The target is a VapC toxin family PIN domain ribonuclease from a Gammaproteobacteria bacterium.

Target sequence: MIDDKVIVLDNSINSRLLWPDSADPKNNQYALYIIQQAEQNSVFYVPTIWHYELTQVAYKLTKSGEVTQADAQNYFNLIALLPIKTDLRSHSDCSASTYSLSLQYNLSIYDAAYLELSLRLGAPLASNDKGLKKAAQKAGVVIFA

Starting minibinder sequence: SLRSELFDAWSKLNGGNIEDPQEQLRALTQVFRLLLELFESDGGEDYASVLAALSDDDAARRRRRRF

Computed backbone of the complex, before any changes:
């Protein structure tokens, strides 16, 4: 049994540390609330793609001029302080499950990776992504509250 | 001021003197909270400007912008 303080973390949460949501301030407050769970000994599990998504967001904001390279490096340093654990399951084992979940819940493969991880670990999902949250709820995954 | 509070919180975190991981996390979340408060303020600073000041990039940019 995985530690009952496990939370599957979506990039829509940690991205708020680099770039707040100006359109929906509640997304910023939820992100802060989730990150604060680390103070309560929660651990954040992520699929491998989370690392690429994290880097892509920082790169895109840098290329657009919205943040500097120094800002992005500062963000990476802050992320390194968080209790992140990467899912070590074989990618070949995950592809069949993520493909099935994508078809079943109309998700991208990348979103299905988060849903699959939450299901396999029996862990709640933290996300601001409405499509992923809706699919997770239909699948019986708790959205962390 | 919120900017002064943020710089103080950042200095504690970035100073490298915190050995307790839990206190390190509390410092991180305090920085995040203060950044969000500044983002929402009517003080005229944008988030990118505030974040740049925390990275010491603003001090380096001021030296490079010498007149």
């Amino acid at each position: 049994m995985i530690d009952d303080k496990v939370i599957v973390l979506d990039n829509s949460i940690n991205s708020r540390l680099l770039w707040p949501d100006s359109a929906d301030p509640k997304n910023n407050q939820y992100a802060l609330y989730i990150i604060q769970q680390a103070e309560q000994n929660s651990v954040f599990y992520v699929p491998t793609i989370w690392h690429y998504e994290l880097t892509q967001v920082a790169y895109k904001l840098t290329k657009s001029g919205e943040v500097t390279q120094a800002d992005a490096q500062n963000y990476f340093n802050l992320i390194a302080l968080l209790p992140i654990k990467t899912d070590l399951r074989s990618h070949s084992d995950c592809s069949a499950s993520t493909y099935s979940l994508s078809l079943q819940y109309n998700l991208s493969i990348y979103d299905a990776a988060y849903l699959e991880l939450s299901l396999r670990l029996g862990a709640p999902l933290a996300s601001n992504d409405k499509g992923l949250k809706k699919a997770a709820q239909k699948a019986g995954v708790v959205i962390f509250a | 001021s919120l900017r002064s509070e943020l710089f103080d919180a950042w200095s504690k975190l970035n100073g490298g003197n915190i050995e307790d991981p839990q206190e390190q996390l509390r410092a991180l979340t305090q920085v995040f909270r203060l950044l969000l408060e500044l983002f929402e303020s009517d003080g005229g600073e944008d988030y990118a400007s505030v974040l740049a000041a925390l990275s010491d990039d603003d001090a380096a940019r001021r030296r490079r912008r010498r007149f």

All structures and binding outcomes here are computed predictions, not measurements.

The first candidate was T29L, in the binder's second helix, and its predicted affinity fell far below that of the starting design. Thr29 had rested against the target's Ile35, Gln36 and Glu39 and hydrogen bonded to Glu39. Leucine kept the same neighbours but had no hydroxyl to make the bond, and the binder's Gln22 and Arg26 also stopped packing against Glu39. Putting a larger hydrocarbon beside that carboxylate, in place of its polar partner, was probably the cost.

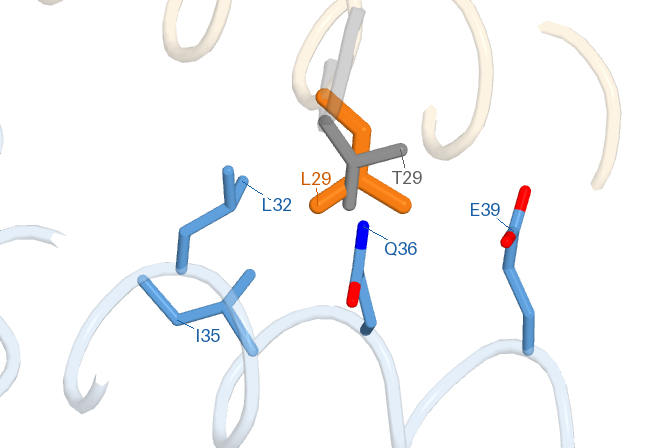
T29L, with the old side chain in gray, the new one in orange, and target residues Leu32, Ile35, Gln36 and Glu39 in blue. These views use one predicted model apiece and draw its polar contacts as dashes; only those that persist from model to model count as bonds in the text.

When R26H, T29D and Y47M were applied together, predicted binding dropped steeply. In the starting design, Arg26 and Thr29 in helix 2 both touched the target's Glu39, while Tyr47 in helix 3 hydrogen bonded to the backbone of target Leu17. The variant could not be placed reliably on the target, so there were no new contacts to compare. Repulsion between Asp29 and the target's Glu39 is plausible, especially with the nearby arginine gone, but the swaps could not be separated.

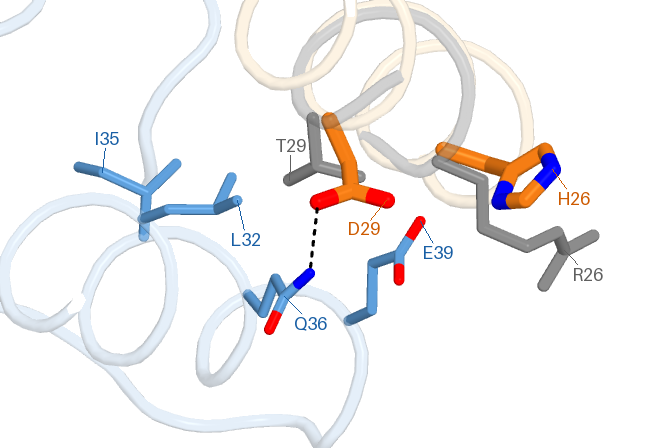
T29D and R26H beside target residues Leu32, Ile35, Gln36 and Glu39.

With P21R, the binder was expected to bind about as tightly as before. Pro21, early in helix 2, had no lasting contact with the target, whereas the long arginine reached the backbone of target Leu81 and made a hydrogen bond. Meanwhile, the binder's Leu25 came away from target Leu82. The extra bond brought no net benefit, and the starting design remained the current lead.

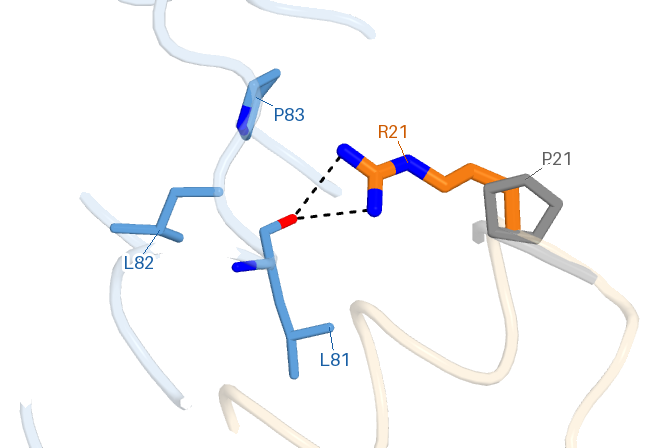
P21R with the target's Leu81, Leu82 and Pro83.

In silico, the F32A candidate's affinity was on par with the current lead. Phe32, in the middle of helix 2, had lain against the target's Arg16, Leu17, Ala31 and Leu32, and alanine reached only Leu17. Other contacts rearranged: the binder's Val31, Leu36 and Leu54 picked up target Leu78, Leu17 and Asn74 respectively, while its Gln22, Leu25 and Leu28 gave up some packing. That resettling may have made up for the missing ring. The swap was not kept.

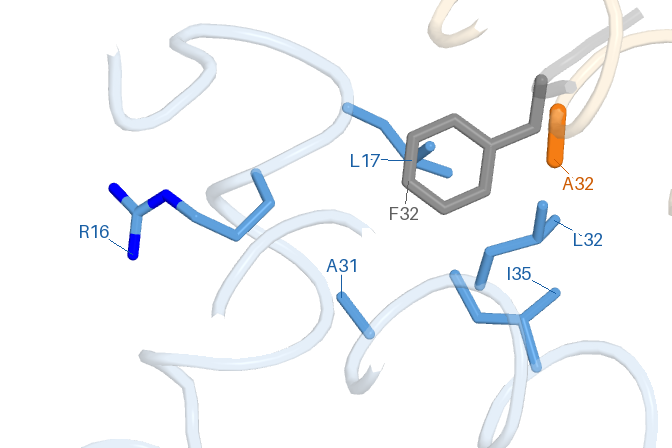
F32A among target residues Arg16, Leu17, Ala31, Leu32 and Ile35.

Combining T29L, R33A and Y47F sent predicted binding far down. These swaps removed the hydroxyls with which Thr29 and Tyr47 had bonded to the target's Glu39 and Leu17, along with most of the Arg33 side chain that had leaned on target Leu32. No trustworthy model of the complex emerged. T29L had been very damaging alone and could account for the result, so little could be concluded about its companions.

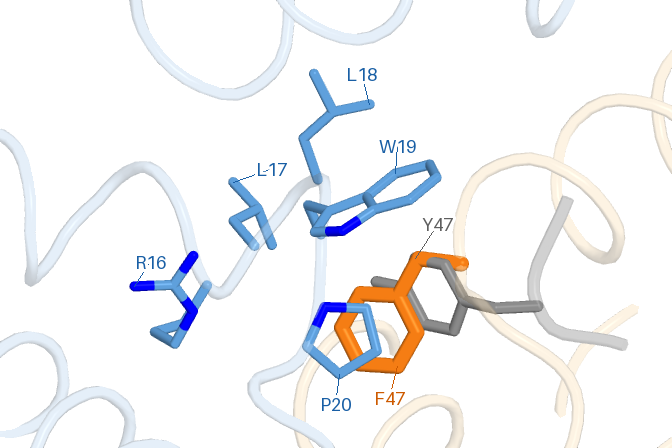
Y47F beside the target stretch from Arg16 to Pro20.

With L13I, E40R and L51F, the binder was expected to hold less tightly. In helix 1, Ile13 touched target Leu81 just as leucine had. In helix 2, Glu40 had grazed the target's Pro25 and Gln29, and arginine found no stable partner. In helix 3, Phe51 kept leucine's contact with target Asp71 and added Leu18 and Tyr75, but the binder's Tyr47 lost its hydrogen bond. The bulkier ring may have disturbed its neighbour, though no single swap could be blamed.

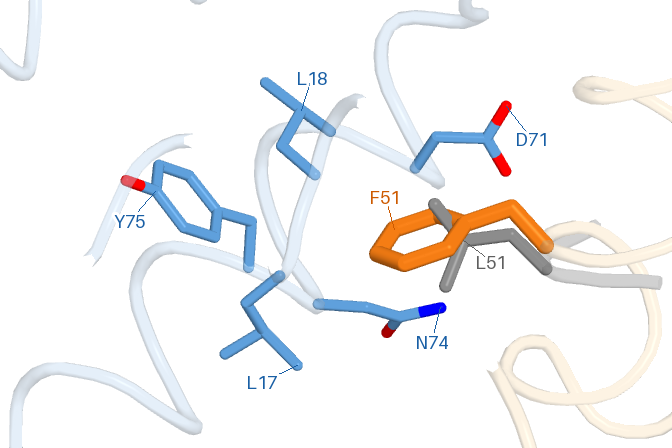
L51F with target residues Leu17, Leu18, Asp71, Asn74 and Tyr75.

The next candidate carried G44P, Y47F and A52H, all in helix 3, and its computed affinity improved greatly over the current lead. Ala52 had only brushed the target's Asp71, whereas histidine packed against it and formed a hydrogen bond. The binder's Ser55 and Asp58 also settled against target Asp71 and Asn74 respectively. Phe47 stayed on target Pro20 but gave up tyrosine's contacts with Leu17 and Leu18, and the binder's Leu13, Gln22 and Leu25 lost some packing.

Position 44 had no steady partner before or after, though proline can stiffen the start of a helix. Giving the target's Asp71 a polar partner is an appealing explanation, but none of the swaps was tested alone. All three were carried forward in the new lead.

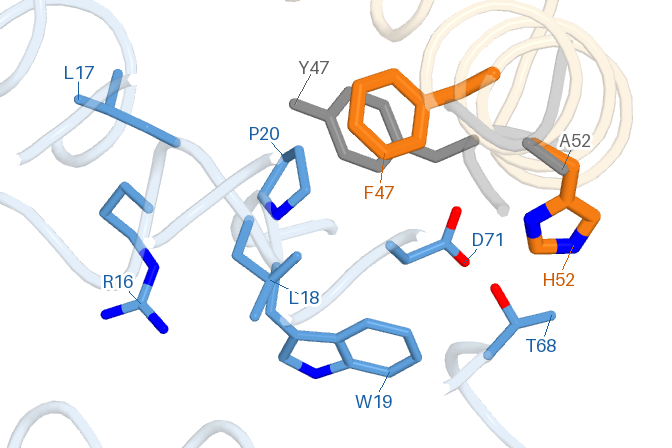
Y47F and A52H with target residues Arg16 through Pro20, Thr68 and Asp71.

When L51Q was added to that design, predicted binding went up. Leu51 had simply rested against the target's Asp71. Glutamine preserved that contact and hydrogen bonded to the backbone of target Leu18, although the binder's Trp10 slipped off target Asn74. This spot seemed to reward a side chain that could satisfy a backbone polar group, which neither leucine nor the earlier phenylalanine could do. This candidate became the current lead.

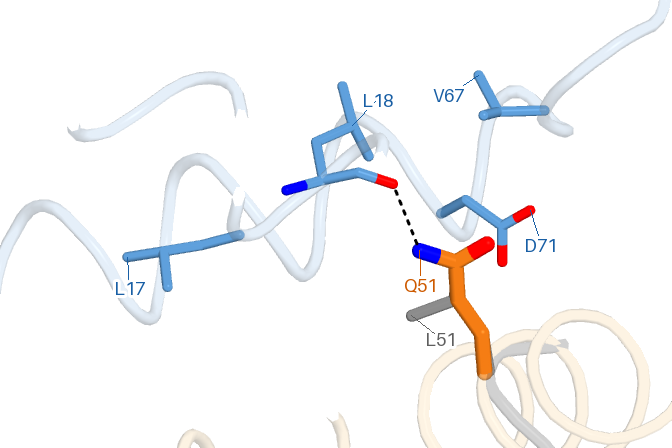
L51Q with the target's Leu17, Leu18, Val67 and Asp71.

With L13Y, P21R and D46E, weaker binding was expected. Tyr13 pressed against the target's Leu78 and Leu81, which leucine now only skimmed, and Arg21 again bonded to the Leu81 backbone. Position 46 in helix 3 made no lasting contact either way. However, the binder's Trp10 and Phe32 lost target Leu78, with Phe32 moving toward Arg16, Ala31 and Leu32, and its Leu28 lost target Leu82. The added contacts may have come at the expense of better hydrophobic packing.

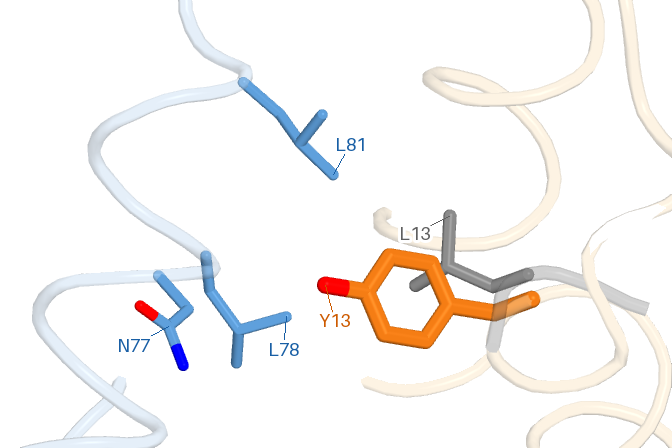
L13Y beside target residues Asn77, Leu78 and Leu81.

For the candidate combining S11G, L13Y and T29L, modelled affinity declined relative to the current lead. Position 11 stayed off the interface, though glycine generally destabilizes a helix. This time Tyr13 only grazed the target's Asn74 and Asn77, and Leu29 again lacked the hydrogen bond to target Glu39. The binder's Trp10 traded target Leu78 for Asn74, and its Leu28 lost Leu82. The missing bond fitted the earlier pattern, but any of the swaps could have contributed.

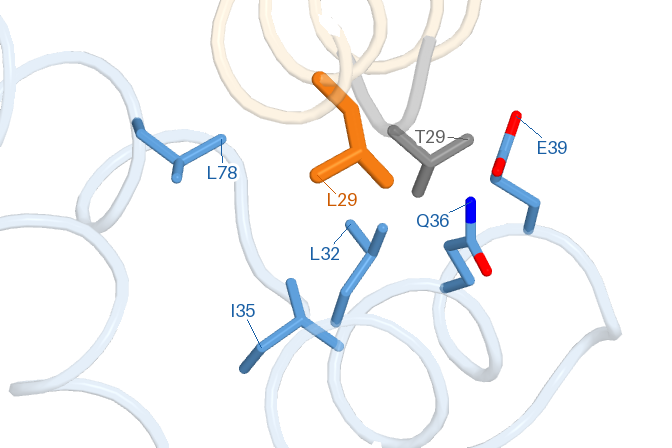
T29L with target residues Leu32, Ile35, Gln36, Glu39 and Leu78.

Applying T29L alone to the current lead lowered predicted binding. Leucine still met the target's Ile35, Gln36 and Glu39, without threonine's hydrogen bond. The binder's Arg26 gained a salt bridge to Glu39 and its Phe32 reached Ile35, yet these did not make up the difference. With this swap isolated in two backgrounds, the likeliest reading was that the site preferred threonine's small size and hydroxyl.

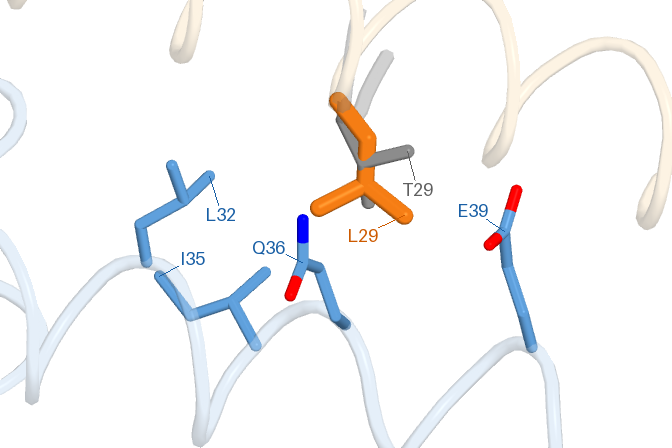
T29L against the target's Leu32, Ile35, Gln36 and Glu39.

With F32S, the binder was expected to bind less tightly. In the current lead, Phe32 lay against the target's Leu17 and Leu78. Serine made only glancing contact with target Leu17 and Leu32, and the binder's Trp10 lost Leu78 as well. Because alanine had been tolerated, a polar hydroxyl among leucines may have mattered more than lost bulk. Alanine was tested in the starting design, however, so the background could also explain the difference.

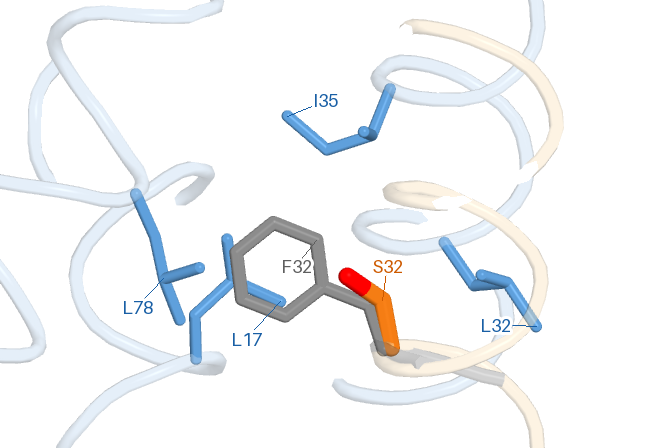
F32S among target residues Leu17, Leu32, Ile35 and Leu78.

The S55A candidate's computed affinity was about level with the current lead. Ser55, in helix 3, had touched the target's Ala70 and Asp71 and hydrogen bonded to the latter. Alanine lost the bond, kept both neighbours and added target Asn74. Perhaps the bond was dispensable with the binder's His52 already engaging Asp71, or alanine's liking for helices compensated. Serine stayed in place.

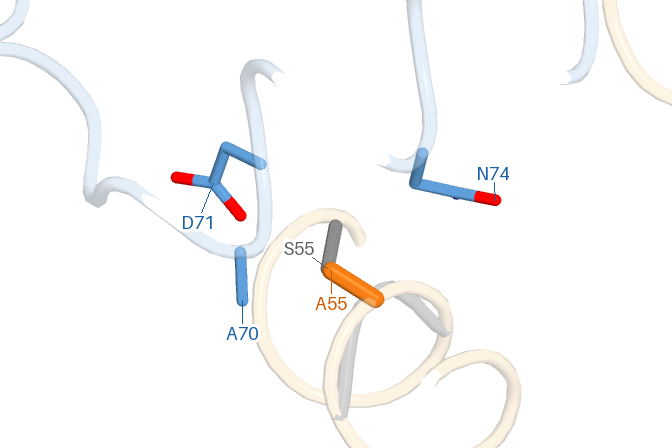
S55A with the target's Ala70, Asp71 and Asn74.

When P21R, R33A and D56I were applied, predicted binding stayed flat. Arg21 made its familiar bond to the backbone of target Leu81, Ala33 still touched target Leu32, and Ile56 in helix 3 brushed target Ala70 as lightly as aspartate had. The binder's His52 gained a hydrogen bond to target Thr68, while its Gln51 lost contact with Asp71. Arg33's long, charged side chain appeared unnecessary, at least in this combination. The current lead was unchanged.

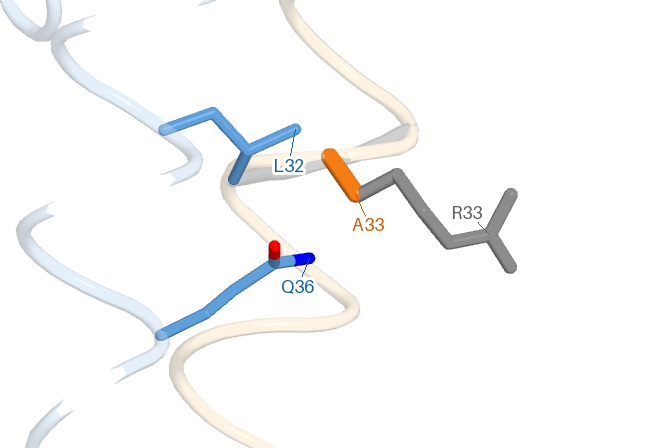
R33A beside target residues Leu32 and Gln36.

With L13A, L28I and F47L, the binder was expected to bind far less tightly. Ala13 lost leucine's light touch on the target, Ile28 in helix 2 kept target Leu78 and Leu81 but not Leu82, and Leu47 met target Trp19 instead of Pro20. The whole binder shifted. Its Arg3 picked up target Trp19, Glu66 and Asp71, while Gln51 and His52 lost their hydrogen bonds. Reshaping hydrophobic side chains on all three helices at once probably loosened the fit that held those bonds in position.

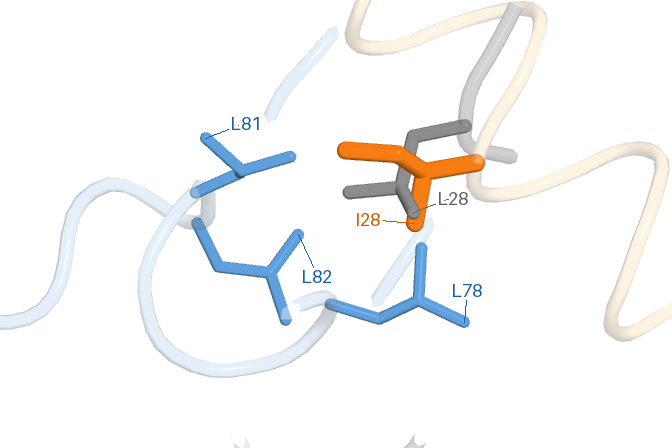
L28I with the target's Leu78, Leu81 and Leu82.

In silico, the candidate with L13I, D56W and D58S fell far below the current lead in affinity. Ile13 made firmer contact with target Leu78, while Trp56 found nothing steady to rest on. Asp58, in helix 3, had touched the target's Asn74 and hydrogen bonded to Asn77, whereas serine merely grazed Asn74. The binder's Arg62 also left Asn77, and its Phe32 left Leu78. Loosening this end of helix 3 was a plausible cause, though D58S was never isolated.

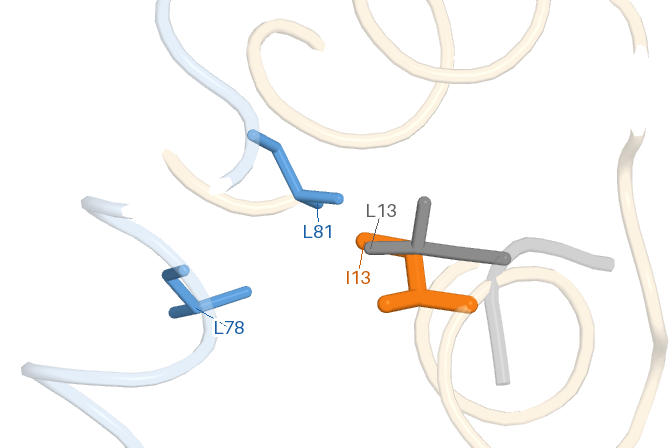
L13I beside target residues Leu78 and Leu81.

The best design overall was therefore the one carrying G44P, Y47F, L51Q and A52H. It was predicted to bind far better than the starting design, and its interface was modelled with confidence.

Final sequence: SLRSELFDAWSKLNGGNIEDPQEQLRALTQVFRLLLELFESDGPEDFASVQHALSDDDAARRRRRRF

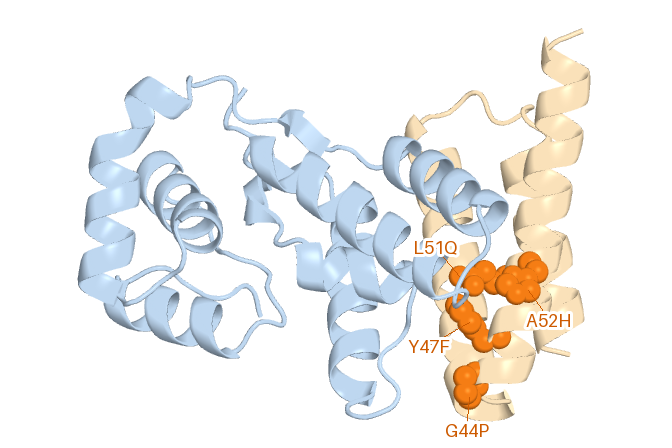
The final complex, with the target in pale blue, the binder in pale orange, and the side chains changed by G44P, Y47F, L51Q and A52H as orange spheres.

For this target, the predictions favored a hydrophobic centre bordered by well-placed hydrogen bonds. In the centre, the binder's Trp10, Leu28 and Phe32 covered the target's Leu17, Leu78, Leu81 and Leu82, while its Leu36, Phe39 and Phe47 gathered around target Pro20. Binder position 32 seemed to need a nonpolar side chain, though not necessarily a large one.

The best-supported polar choices were Thr29, bonding to the target's Glu39, and Gln51, reaching the backbone of target Leu18. His52 against target Asp71 and Asp58 against target Asn77 also looked worth keeping, as did Pro44 and Phe47, although the evidence for these came only from combined swaps. Binder positions 21, 33 and 55 had more latitude.

The predictions argued against leucine at binder position 29, serine at 32, and reshaping several hydrophobic contacts at once. They also gave no reason to chase contacts for their own sake, since the extra bond from Arg21 brought no gain, and neither did the candidates with larger rings at 13 or 51.